The surface our nanobody covers is a largely nonpolar patch, formed by two helices and an adjoining loop, on a carbonic anhydrase from Candidatus Ryanbacteria. Whenever I say how well a design binds, I am relying on computation, and neither the structures nor the outcomes have been measured.

Here is the target: MNPDASLIKFNKAEFLSGKQIIALETAKDHYHADAAVVWCFDDRFSSALSVFLETKQIKRKDLVCIAGGLKTLASPDNENDRTFVLGQILASIALHHTPTVYLMVHSDCGKYGGLQTFGNDENAELRHYQLEAKRAVDFLTANLEASIKIEPVFVDFTGVWKI

And here is the starting nanobody, numbered sequentially along its chain: QVQLAESGGGLVQAGGSLRLSCAASGRTSSLYSMGWFRQAPGKERDFVAGIFWRTGSTYYADSVKGRFTITRDNYKNTLYLQMDSLKPEDTAVYYCKGLTFDLRTIRVELVWGQGTLVTVSS

The nanobody's CDR3 lies along the target helix running from Thr83 to Leu95 and reaches Phe139 and Asn143 on the second helix. CDR2 faces that helix's end and the loop carrying Glu145. Each step mutates the best design so far, which I call the parent.

We begin with K97R in CDR3, and predicted affinity holds steady. Arginine donates a hydrogen bond to the target's Asn143 just as lysine does, while the binder's Leu110 loses touch with Phe139. We keep the parent.

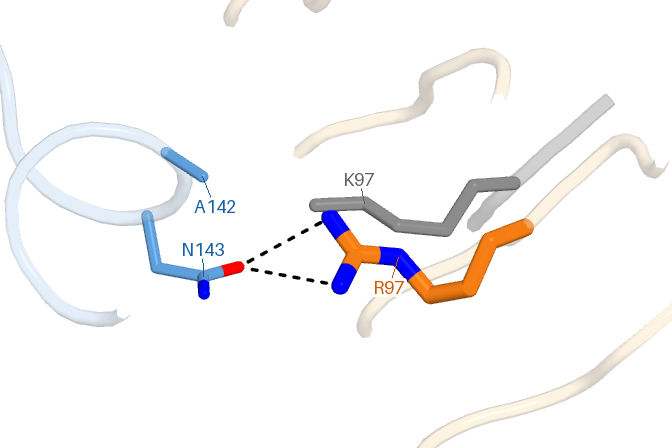
K97R beside the target's Ala142 and Asn143, with the old side chain gray, the new one orange and target residues blue. These views use one predicted model apiece and draw its polar contacts as dashes; the text follows the consensus of the predictions, so the two can differ.

Step two combines F52I in CDR2 with L103D and I106N in CDR3, and is predicted to bind far worse. The parent's Phe52 rests on the target's Leu144 and Glu145, Leu103 on Ala91, Ala94 and Leu95, and Ile106 on Gly87, Gln88 and Ala91. The variant cannot be placed reliably, perhaps because polar groups are costly to bury against that helix. We discard it.

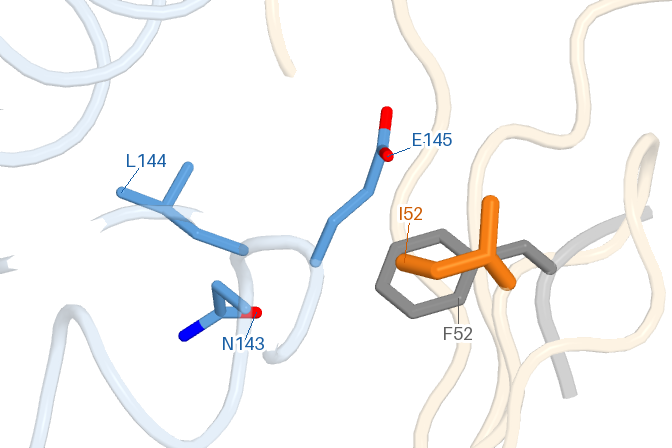
F52I with the target's Asn143, Leu144 and Glu145.

With Y32W in CDR1, F52P, and L99F and L103R in CDR3, predicted affinity falls sharply. In the parent, Tyr32 touches the target's Leu90 and Leu99 touches Asn143. Added bulk there, proline's constraint on the backbone, or a charge facing the helix could each be harmful, but there is no dependable structure to check. The parent stays.

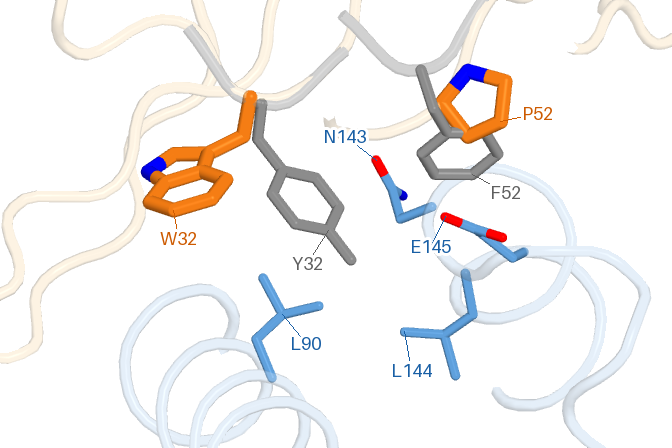
F52P and Y32W, overlaid on the parent's pose, near the target's Leu90 and Asn143 to Glu145.

Next come F52D, Y59S and L103F, which are predicted to bind worse. Asp52 puts a negative charge beside the target's Glu145. Ser59, in CDR2, loses tyrosine's hydrogen bond to the Ala142 backbone, and Phe103 finds no stable contact. The binder's Arg54 gains a salt bridge to Glu145 and Lys97 bonds to the Ala142 backbone, apparently without making up the loss. We drop these mutations.

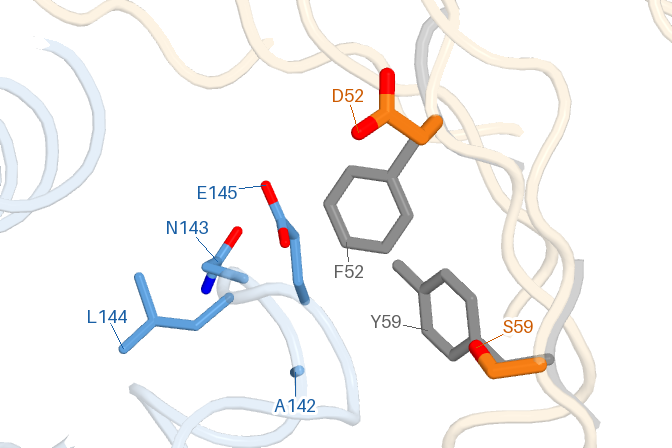
F52D and Y59S facing target residues Ala142 to Glu145.

Step five makes F52L, T55W, L99T and I106T, and predicted affinity falls. In CDR2, Leu52 shifts toward the target's Asn143 and Leu144, and Trp55 leans on Glu145, which threonine only grazes. Thr106 hydrogen-bonds to Gln88 but gives up Gly87, and Thr99 loses Asn143. Although the binder's Tyr32 gains a hydrogen bond, Tyr59 and Lys97 lose theirs. The trade seems a poor one, and the parent remains.

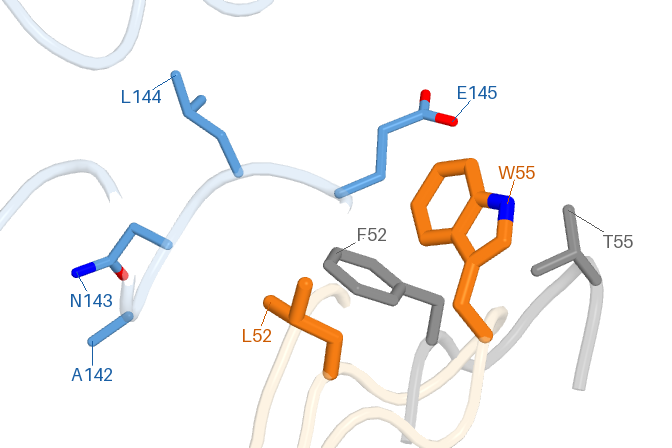
F52L and T55W alongside target residues Ala142 to Glu145.

Now take F52L, F101I and I106V, a set predicted to bind much worse. The parent's Phe101, in CDR3, covers the target's Leu90 and Ala91. All the replacements are hydrophobic, yet no convincing complex emerges. Shape may matter, since isoleucine lacks the ring's broad face, but I cannot separate the mutations. None is kept.

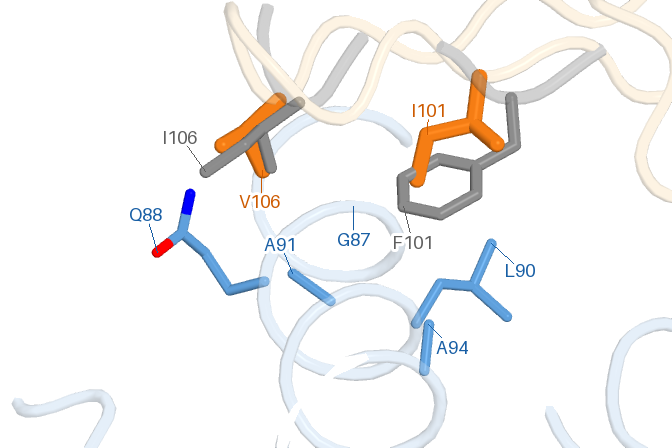
I106V and F101I against the target's Gly87, Gln88, Leu90, Ala91 and Ala94.

Step seven is L110F in CDR3, and predicted affinity rises. Leucine touches the target's Thr83 and Phe139; phenylalanine keeps both and reaches Asn143. I infer that the ring fills the space between the helices more completely. The binder's Thr55 and Ser57 also engage Glu145, while Lys97 loses its bond to Asn143. This becomes the parent.

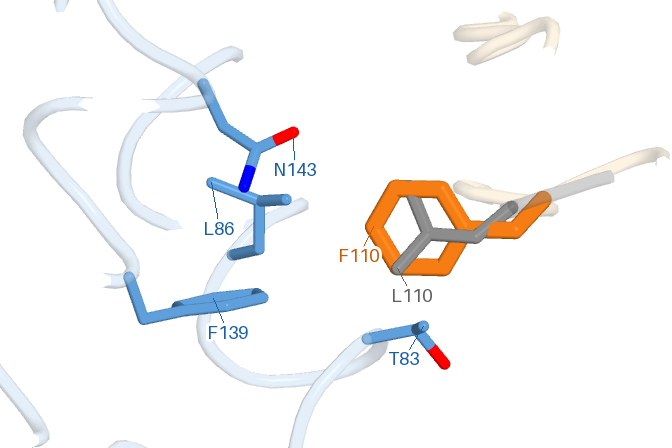
L110F among the target's Thr83, Leu86, Phe139 and Asn143.

T55K, L99E, F101I and F110Y together are predicted to bind far worse. The parent's Thr55 hydrogen-bonds to the target's Glu145, Leu99 meets Asn143, and Phe101 spans Gly87, Leu90 and Ala91. The variant has no trustworthy placement. Losing the ring at 101, or burying a carboxylate at 99 or a hydroxyl at 110, might explain that. We keep the parent.

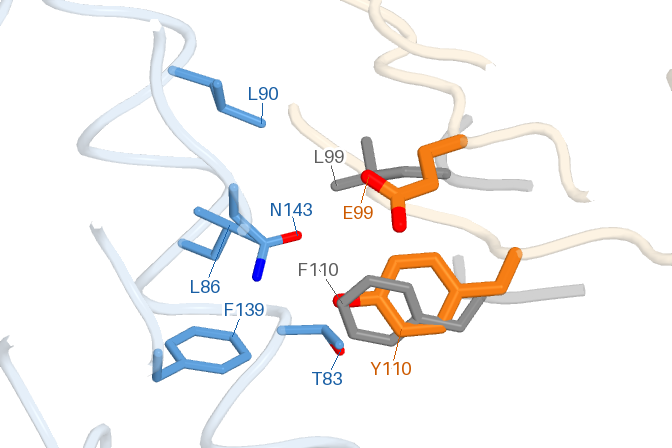
F110Y and L99E with the target's Thr83, Leu86, Leu90, Phe139 and Asn143.

For F52N, T55I, I106L and F110G, predicted affinity drops steeply. The mutations remove the rings lying on the target's loop and between its helices, take away the hydroxyl that bonds to Glu145, and reshape the side chain over Gly87. Glycine at 110 presumably leaves a gap, though the modelled complex is too uncertain to show it. We set this aside.

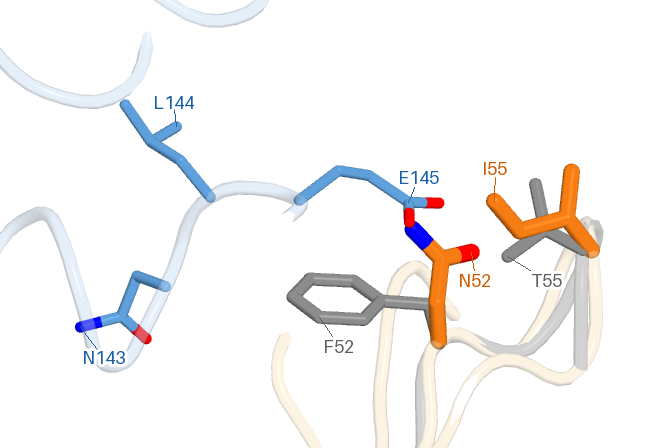
F52N and T55I, superimposed on the parent's pose, near the target's Asn143, Leu144 and Glu145.

Step ten brings S30N in CDR1 with K97R, T100L and I106V in CDR3, and is predicted to bind better. Positions 30 and 100 make no lasting contact before or after. Arg97 restores the hydrogen bond to the target's Asn143, and Val106 keeps isoleucine's contacts. The binder's framework Phe47 now meets Ala142 and Phe110 adds Leu86, while Thr55 eases off Glu145. The restored bond may help, but the credit is shared, and all four mutations go forward.

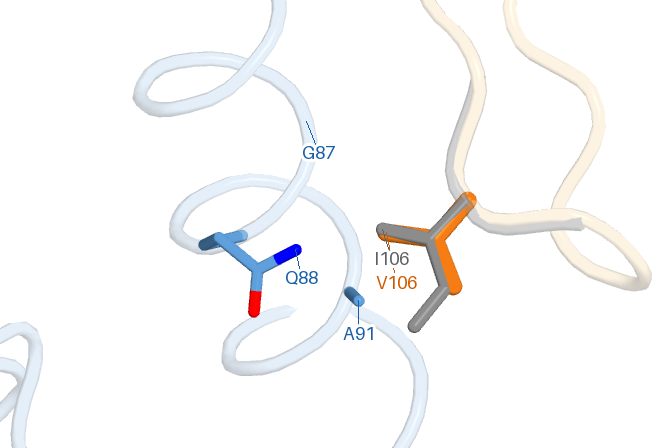
I106V over the target's Gly87, Gln88 and Ala91.

With F101L, V108I and F110L, all in CDR3, predicted affinity falls a long way. Leu101 retains only the target's Leu90, and Leu110 merely brushes Thr83. Ile108 holds Thr83 and Leu86 as valine does. The binder's Leu99 moves from Asn143 to Leu90, and Val106 slips off Gly87 and Ala91. Leucines seem to cover less of this surface than rings, and we retain the parent.

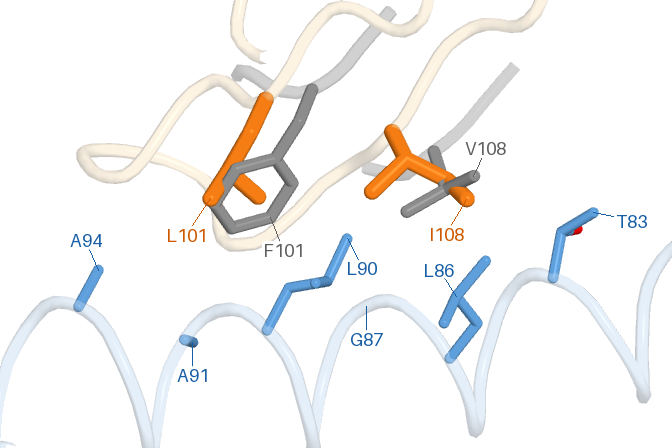
V108I and F101L along the target helix from Thr83 to Ala94.

Then T55R, R97N and F110N give a design predicted to bind much worse. Arg55 gains a salt bridge to the target's Glu145, but the shorter Asn97 loses Asn143, and Asn110 keeps only a faint touch on Thr83. The binder's Phe47 and Leu99 also disengage. A salt bridge at the rim apparently cannot offset these central losses, so the parent stands.

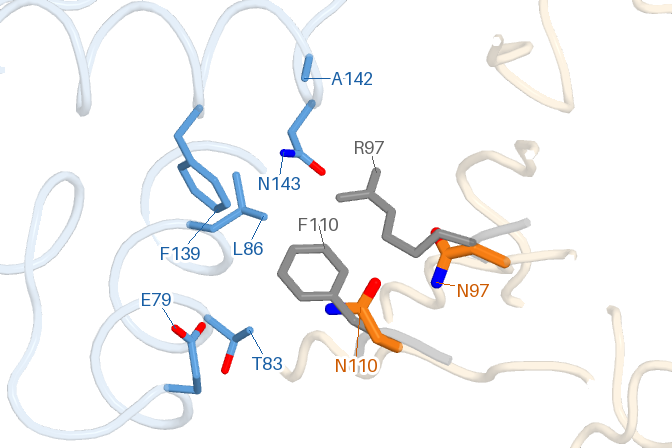
F110N and R97N near the target's Thr83, Leu86, Phe139, Ala142 and Asn143.

Step thirteen tries Y32F, F52K, S57Y and F101K, and predicted affinity plunges. In the parent, Tyr32 and Phe101 share the target's Leu90, Phe52 spans Asn143 to Glu145, and Ser57 just skims Glu145. No reliable arrangement is found for the variant. I suspect the charged lysine at 101, facing a nonpolar helix, though it is not tested alone. Nothing carries over.

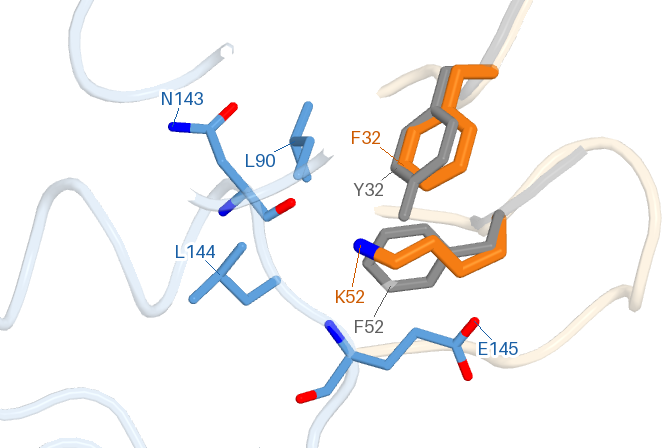
F52K and Y32F, laid onto the parent's pose, with the target's Leu90 and Asn143 to Glu145.

F52I by itself is predicted to bind about as well as the parent. Isoleucine keeps the target's Glu145 but releases Asn143 and Leu144, and the binder's Val106 loses Ala91. So this ring looks dispensable, which points to the CDR3 mutations as the likelier trouble in step two. The parent is unchanged.

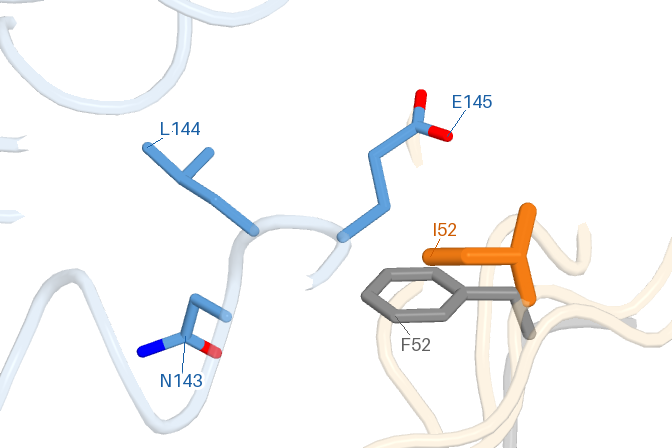
F52I next to the target's Asn143, Leu144 and Glu145.

T55N leaves predicted affinity essentially level. Asparagine, like threonine, is small and polar and only grazes the target's Glu145. The binder's Arg54 forms a salt bridge to that glutamate, with no evident benefit, and we stay with the parent.

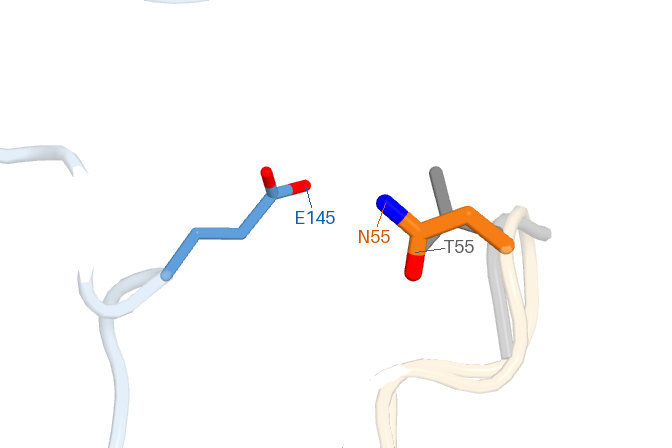
T55N beside the target's Glu145.

With Y59F, predicted affinity hardly moves. In this parent the tyrosine rests against the target's Thr141, and phenylalanine rests against Ala142 instead. The hydroxyl seems to contribute little here, and we do not adopt the mutation.

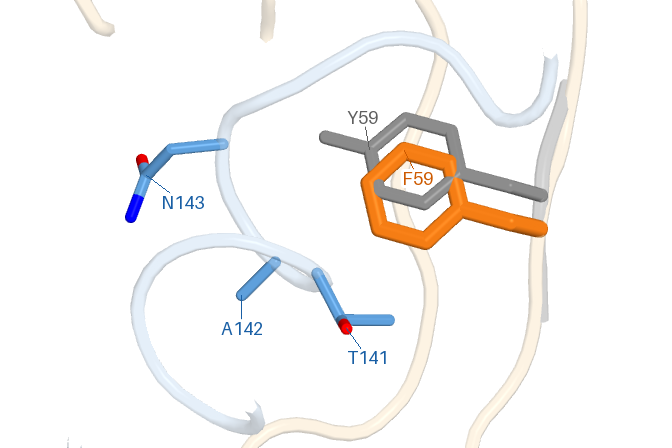
Y59F with the target's Thr141, Ala142 and Asn143.

Step seventeen combines Y32R, F52I and T55N, and predicted affinity rises. Arg32 preserves tyrosine's contact with the target's Leu90 and adds a salt bridge to Glu145, a good use of a long carbon chain with a charged tip. Ile52 touches only Glu145, and Asn55 makes no persistent contact. The binder's Tyr59 gains Ala146, while Val106 loses Ala91. Since F52I and T55N are each neutral on this parent, Y32R is the likely contributor, although it is never tried alone. We keep all three.

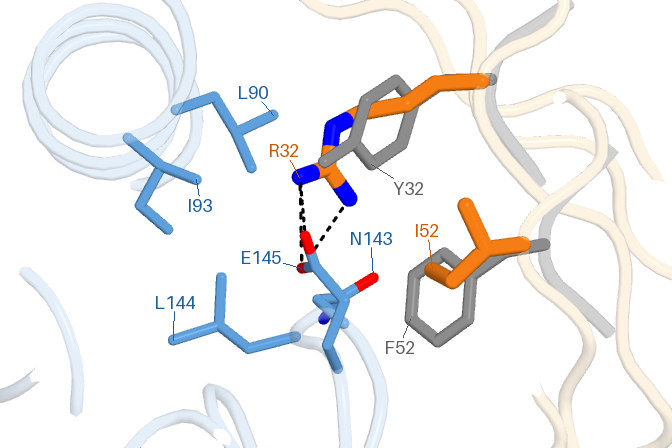
Y32R and F52I among the target's Leu90, Ile93 and Asn143 to Glu145.

That gives our best design overall, carrying S30N, Y32R, F52I, T55N, K97R, T100L, I106V and L110F. It is predicted to bind far better than the start, with a confidently modelled interface.

Its sequence is: QVQLAESGGGLVQAGGSLRLSCAASGRTSNLRSMGWFRQAPGKERDFVAGIIWRNGSTYYADSVKGRFTITRDNYKNTLYLQMDSLKPEDTAVYYCRGLLFDLRTVRVEFVWGQGTLVTVSS

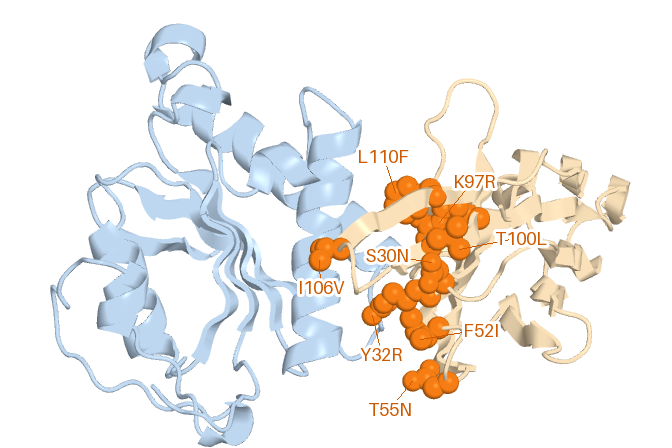
The final complex, with the target pale blue, the binder pale orange and side chains that differ from the start as orange spheres.

So what does this target want? The predictions favor a hydrophobic CDR3, with phenylalanine at binder position 110 between the helices, another at 101 over Leu90 and Ala91, leucines at 99 and 103, and compact branched side chains at 106 and 108. Around that core they favor arginine at 97 to hydrogen-bond with the target's Asn143, arginine at 32 to span Leu90 and Glu145, and aromatic rings at 37, 47 and 59 against Ala142. Position 52 accepts phenylalanine or isoleucine, and 55 accepts threonine or asparagine.

The predictions argue against giving up the rings at 101 and 110, putting charged or polar groups on the nonpolar helix face, and placing an acid beside Glu145. Those cautions come mostly from combined mutations, so they are less certain than the preference for phenylalanine at 110, the one predicted gain traced to a single mutation.